# Side-chain swaps in a minibinder against a Xylella fastidiosa repressor

The starting design is a 79-residue minibinder that lays two helices across a largely helical surface of its target, a repressor from Xylella fastidiosa (possibly one domain of it).

Target sequence: MLTGEQLGRAIKQAMQLKGVTPTKMAKHFSVKAPSVYGWIKEGRISKEKLPSLWSYFSDVVGPTHWGLEAWPSGGIPAPPIKGTDITEAYHAASAATRAAVDLLLLPARQRALVLSAAPPALAGGVDLIEQYAQAAQEIRKRA

Starting design: GRRPGETEAEARRRERREEVFLWLFAQLPKIAARLLARYRDPASGMSREDFMLELIGISAAFPANVDATMDQLDALPDQ

Predicted starting complex, target first:
């Protein structure tokens, strides 16, 4: 995970990609503009604000931009599903994991429809993705 | 809000975890779309096997990735 001046450069780069000014960021994060300049120059941002910062720029950058490189492209290693045969790896995964893969490949509109209808053939994958979606919805309701 | 029996520090950490959870959950379809685009790009050399293994891995590892992100945040000094 990036810190210090490396984090500051990553924030500046994300601001350039998103087309936002320090003033607009200060308003969004309910801080004064000098705080944002400190973020850009020295990466002086509290860890309390880091998840909000990542979310704010999620339209222009992903987790690897922030130095979370072990995460999304290679990830933290799951228990190895790795075999040389993808058909074997897919079928060796749990029914819930297989269905989750299929659901993640759907267009967003169709995925929302399937999740709302919960067809029996996709029940395992619906359960896994629905557990994540329900947890996300519960978090949003409390915020 | 703080839950019964929860310290201020515990409440802040739970709220950070909730934000991380939401952020990473929103990334799953985006990562899948980027992997699919990379797989479809002839210049990438990404095999179908690599594409499906990556997608299976990301889907199965989501809770562990939330926890690992929290571990990295916990390692930072409080400020």
């Amino acid at each position: 995970m990036l810190t210090g001046e490396q984090l500051g450069r990553a924030i500046k780069q994300a601001m350039q990609l998103k087309g936002v000014t320090p003033t607009k960021m200060a308003k969004h994060f309910s801080v004064k503009a000098p705080s944002v300049y400190g973020w850009i120059k020295e990466g002086r941002i509290s860890k309390e604000k880091l998840p909000s910062l990542w979310s704010y720029f999620s339209d222009v950058v992903g987790p690897t931009h922030w130095g979370l490189e072990a995460w999304p492209s290679g990830g933290i290693p799951a228990p190895p599903i790795k075999g040389t045969d993808i058909t074997e790896a897919y079928h060796a995964a749990s029914a819930a994991t297989r269905a989750a893969v299929d659901l993640l490949l759907l267009p967003a509109r169709q995925r929302a429809l399937v999740l709302s209808a919960a067809p029996p053939a996709l029940a395992g994958g619906v359960d896994l993705i629905e557990q994540y979606a329900q947890a996300a919805q519960e978090i949003r309701k409390r915020a | 809000g703080r839950r019964p029996g929860e310290t201020e520090a515990e409440a802040r950490r739970r709220e950070r975890r909730e934000e991380v959870f939401l952020w990473l959950f929103a990334q799953l379809p985006k990562i899948a779309a980027r992997l699919l685009a990379r797989y479809r790009d002839p210049a990438s050399g990404m095999s179908r096997e690599d594409f499906m293994l990556e997608l299976i891995g990301i889907s199965a590892a989501f809770p562990a990735n939330v926890d690992a992100t929290m571990d990295q945040l916990d390692a930072l000094p409080d400020q």

On the binder's first helix, W23 nestles among target W54, P63, W66 and L68. The second helix reaches target I86, V101 and L105. All structures and outcomes here are computed predictions, and real binding may differ. Each trial is compared with the baseline, the best design so far.

## 1. F21L

Binder F21, in the first helix, rests against target Y132, A135, A136 and I139. Which binds more strongly, F21L or the baseline?

Neither; they are predicted to be equivalent. Leucine meets target G125 and L128 instead, suggesting that other contacts can replace those of the ring.

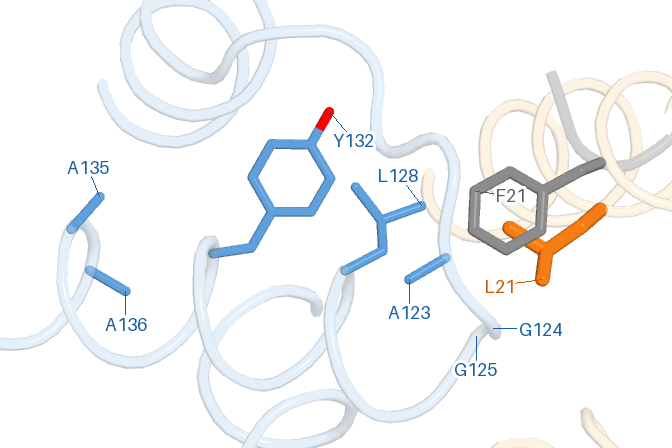
F21L near target G125, L128 and Y132, with the old side chain gray, the new one orange and target residues blue. These views use one predicted model apiece and draw its polar contacts as dashes; only those that persist from model to model count as bonds in the text.

## 2. L55A

In the second helix, binder L55 touches target V101 and L105. How would L55A change the interaction?

It likely wouldn't. Alanine only grazes target V101, so leucine's bulk seems dispensable in this design.

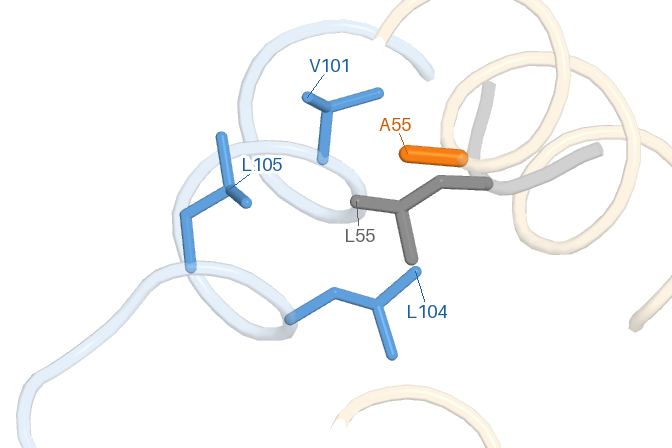
L55A beside target V101, L104 and L105.

## 3. L28M

Binder L28, in the first helix, just brushes target L104 and Y132. What happens to binding with L28M?

It is expected to stay put. Methionine reaches target W71 and L104, but binder E18 loses its salt bridge to target R142, perhaps offsetting the gain.

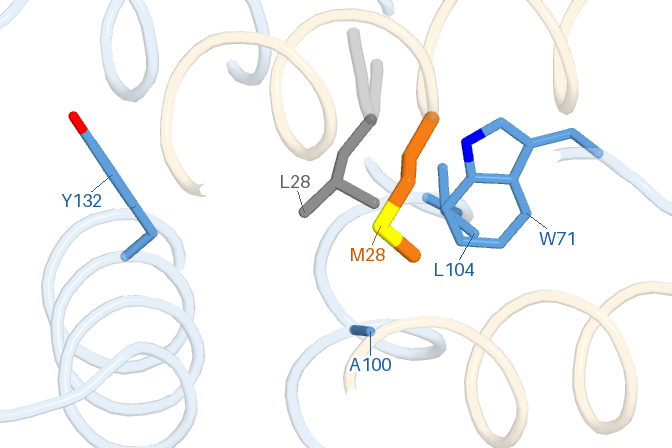
L28M among target W71, L104 and Y132.

## 4. L73I

Binder L73, late in the second helix, contacts target M1, L50 and W54, and its backbone hydrogen-bonds to target K47. How does L73I rank against the baseline?

Their predicted binding is about equal. Isoleucine keeps target W54 and leans on K47 and P51, so either hydrophobic shape appears to serve.

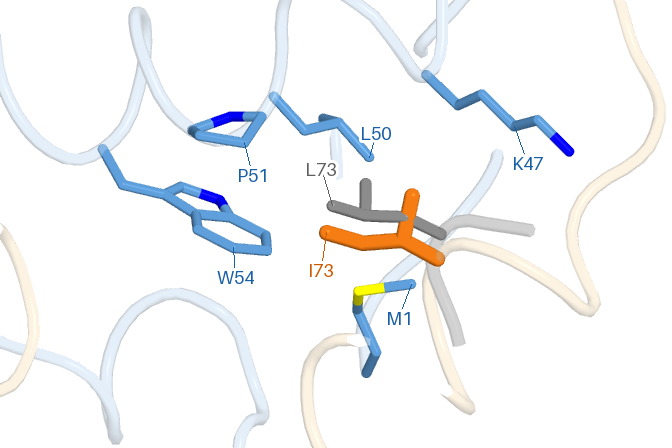
L73I with target M1, K47, L50, P51 and W54.

## 5. F21T

Binder F21 still lies along the target helix bearing Y132 and I139. How would the smaller, more polar side chain of F21T affect the interaction?

Little change is predicted, and the starting design remains the baseline. Like leucine, threonine meets target G125 and L128, again suggesting that the ring is optional.

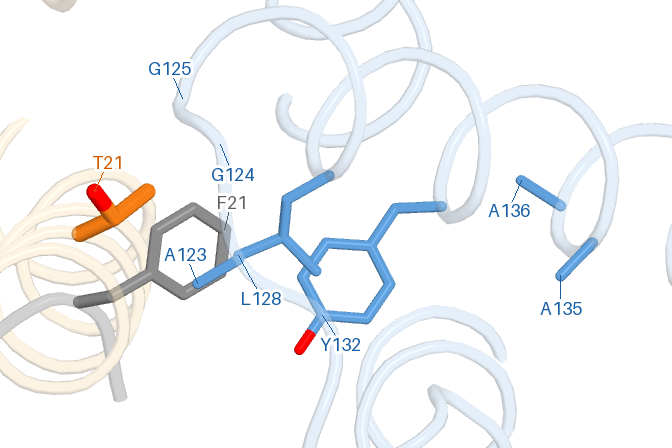
F21T near target G125, L128 and Y132.

## 6. E19Q+N65I

Binder E19, in the first helix, touches target P51 and hydrogen-bonds to S52. Binder N65, in the second, lies against target W71. What happens to binding with E19Q+N65I?

Predicted binding goes up, and both swaps enter the baseline. Glutamine keeps target P51 without the hydrogen bond, while isoleucine covers target A70 and W71. Removing a charge or adding nonpolar surface could help, but neither swap can be credited alone.

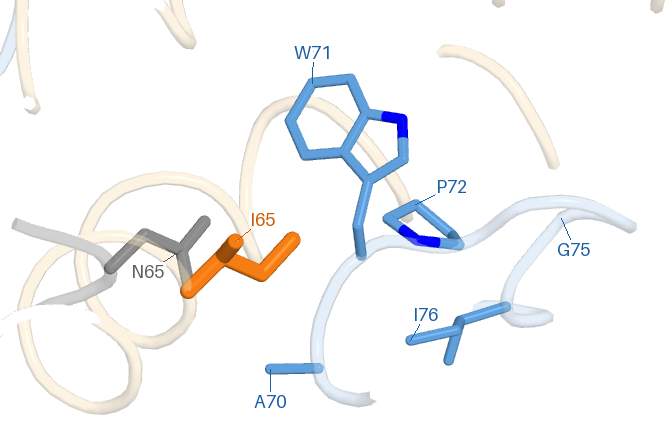
N65I beside target A70, W71 and P72.

## 7. L55Q

Binder L55 now sits against target L104 and L105. Which binds more strongly, L55Q or the baseline?

The baseline is predicted to. Glutamine finds no stable partner, and the binder shifts on the target. Since alanine is tolerated in the starting design, the likelier trouble is a polar amide facing leucines, though the baselines differ.

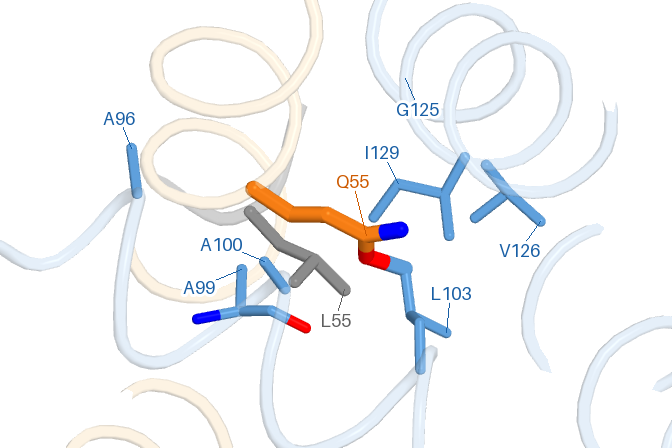
L55Q, with the old binder overlaid on the new pose, near target A100, L103 and I129.

## 8. R16L

Binder R16, in the first helix, forms a salt bridge with target E48 but lies near the like charge of K47. How would R16L change the interaction?

Probably not at all. Leucine touches target E48 and P51, and this packing, with less repulsion, may balance the lost salt bridge.

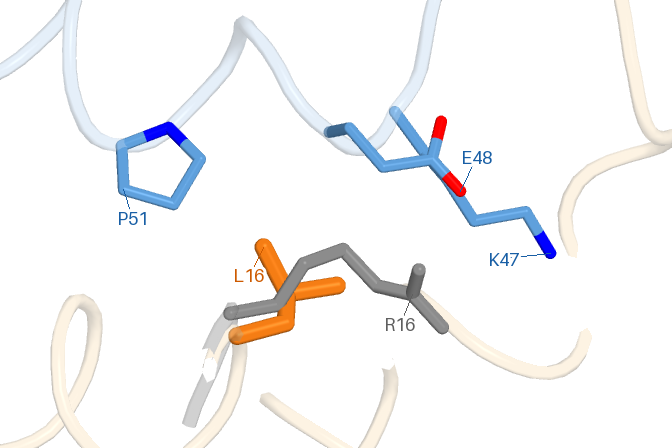
R16L beside target K47, E48 and P51.

## 9. F21R+M52I

Binder F21 now touches target Y132, while binder M52, in the second helix, spans target I86 and L105. What happens to binding with F21R+M52I?

Modelled binding holds steady. Arginine makes no lasting target contact, and isoleucine keeps only target I86. The lost contacts seem to matter little, unless the swaps offset each other.

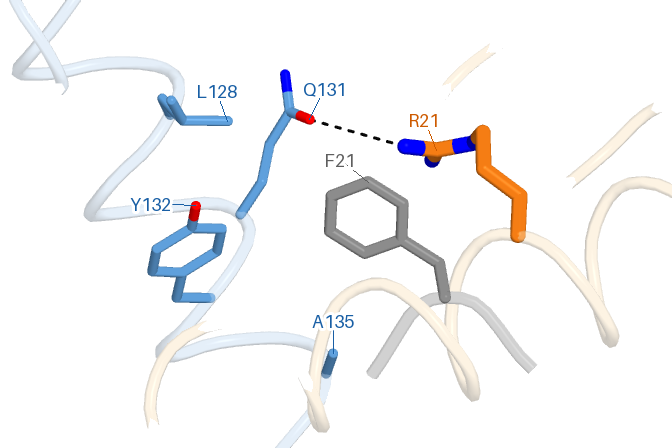
F21R near target L128, Q131 and Y132.

## 10. R16W+F25I

Binder R16 pairs with target E48, and binder F25, further along the first helix, touches target Y132. How does R16W+F25I rank against the baseline?

The baseline is predicted to bind far more strongly. Tryptophan lies across target K47, E48 and P51, and isoleucine keeps Y132. Binder positions 12 and 16 both lose their salt bridges to target E48. That loss or the missing phenyl ring could be responsible; this trial cannot separate them.

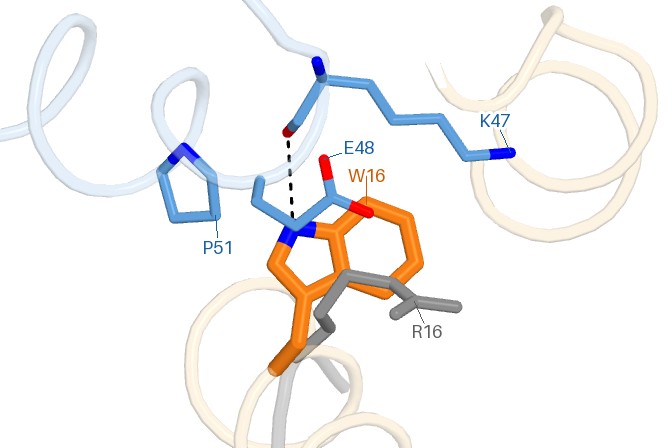
R16W, with the old binder overlaid on the new pose, beside target K47, E48 and P51.

## 11. Q27Y

Binder Q27, in the first helix, contacts target P63 and W71. How would Q27Y change the interaction?

It is expected to weaken it. Tyrosine keeps both partners and adds target G62, so the contacts do not explain the drop.

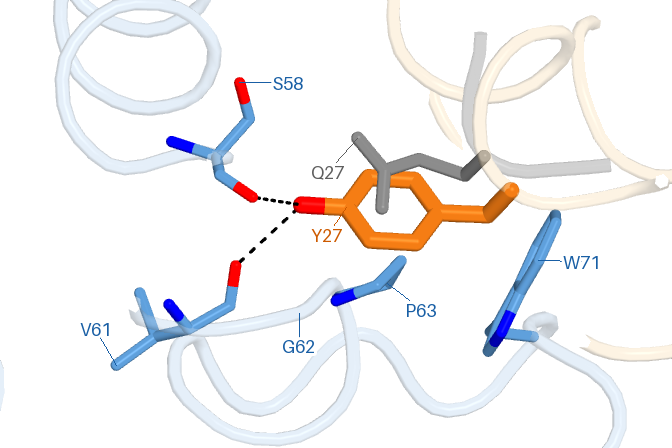
Q27Y among target G62, P63 and W71.

## 12. P29E

Binder P29 sits within the first helix, against target L104 and R111. What happens to binding with P29E?

Predicted binding rises, and P29E joins the baseline. Glutamate forms a salt bridge with target R111, while binder F25 gains contact with target L104 and R111. The charge pair probably helps, and replacing proline may also steady the helix.

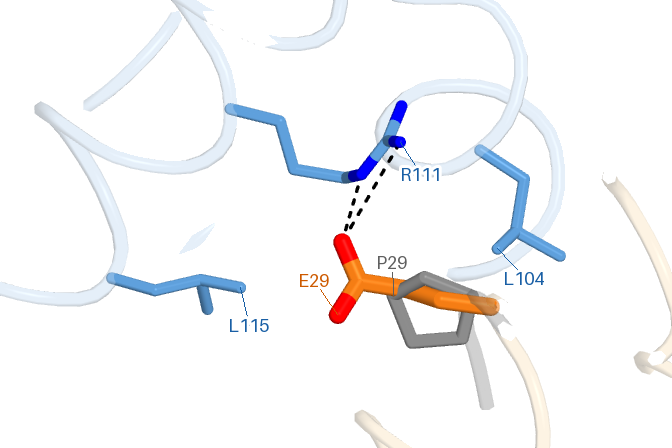
P29E beside target L104, R111 and L115.

## 13. F21T

In this baseline, binder F21 lies against target L128, I129 and Y132. Which binds more strongly, F21T or the baseline?

The variant is predicted to, and it becomes the baseline. Threonine keeps target L128 and I129, while binder L22 gains target L128 and binder F25 gains target A100. A smaller residue may let its neighbors settle. The same swap is neutral in trial 5, so its benefit appears to depend on the swaps adopted since.

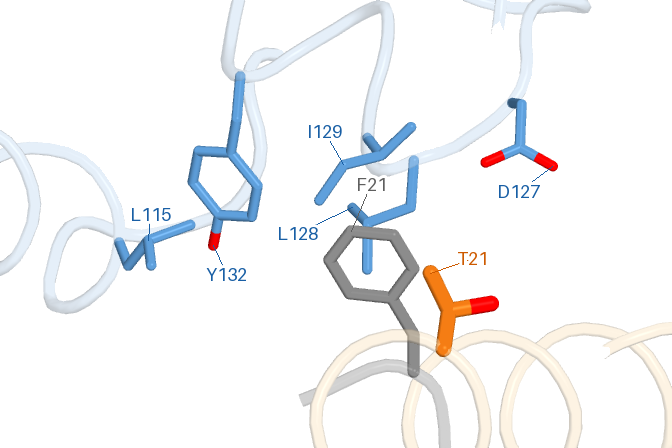
F21T near target L128, I129 and Y132.

## 14. I65A

Binder I65 covers target loop residues E69, A70 and W71. How would I65A change the interaction?

It likely wouldn't, and isoleucine stays. Alanine keeps only target A70, but binder A61 picks up target W71, possibly compensating. Bulk here seems unnecessary.

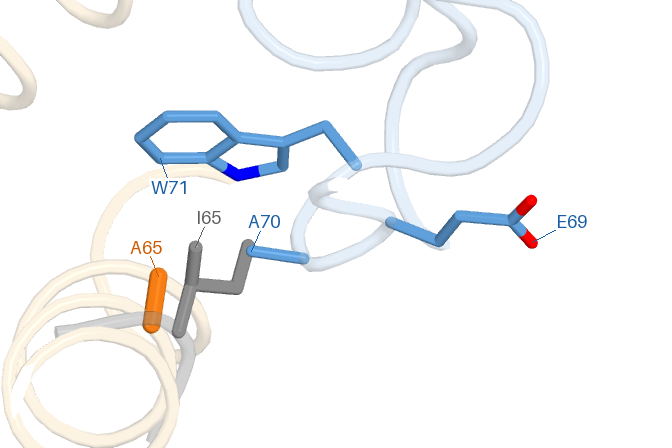
I65A beside target E69, A70 and W71.

## 15. E29M

Binder E29 touches target L104 and forms a salt bridge with R111. What happens to binding with E29M?

Computed binding goes down. Methionine reaches both residues but cannot pair with the charge. Since it also suits a helix, glutamate's advantage over proline and methionine probably comes from the salt bridge.

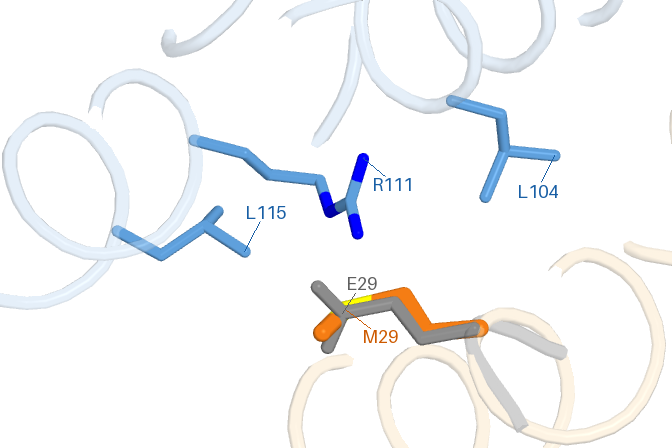
E29M beside target L104, R111 and L115.

## 16. F25I

Binder F25 is now surrounded by target A100, L103, L104, R111, L115 and I129. How does F25I rank against the baseline?

The variant's predicted binding is far weaker. Isoleucine reaches only target L115 and Y132, apparently too short to fill the ring's pocket. This suggests that F25I contributes to the drop in trial 10, though the ring sits differently there.

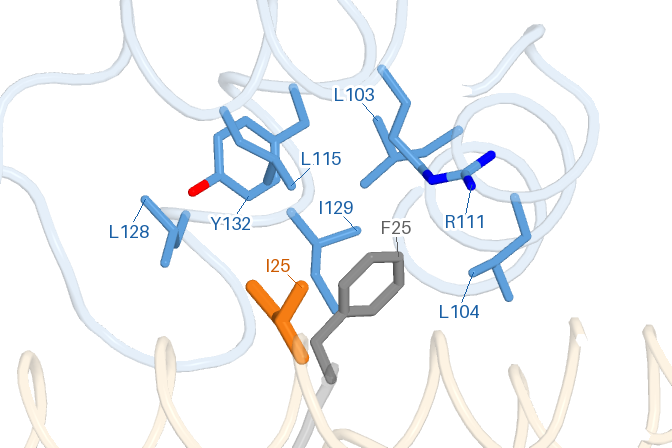
F25I among target L103, L104, R111, L115, I129 and Y132.

## What this target wants from a binder

The best design carries E19Q+F21T+P29E+N65I. Its interface is confidently modelled, and its predicted binding is far stronger than the starting design's.

Final design: GRRPGETEAEARRRERREQVTLWLFAQLEKIAARLLARYRDPASGMSREDFMLELIGISAAFPAIVDATMDQLDALPDQ

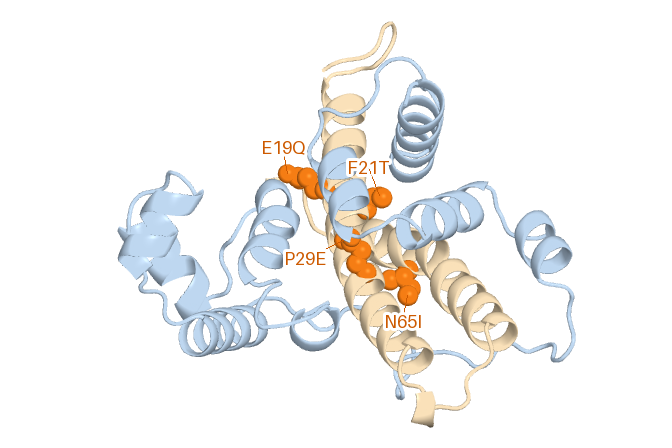
The final complex, with the target pale blue, the binder pale orange and the side chains that differ from the start as orange spheres.

The predictions favor phenylalanine at binder position 25, in the mostly hydrophobic pocket around target L104 and L115, and glutamate at 29, opposite target R111. With the other adopted swaps present, they prefer threonine to phenylalanine at 21. They also favor Q19 and I65 introduced together, although alanine later serves equally at 65.

Binder W23 and the salt bridge from binder D78 to target K47 appear in both the starting and final interfaces, but their importance is untested. Binder positions 28 and 73 tolerate the similar hydrophobic residues tried.

On the binder, the predictions argue against isoleucine at 25, losing the charge at 29, polar glutamine at 55 and tyrosine at 27.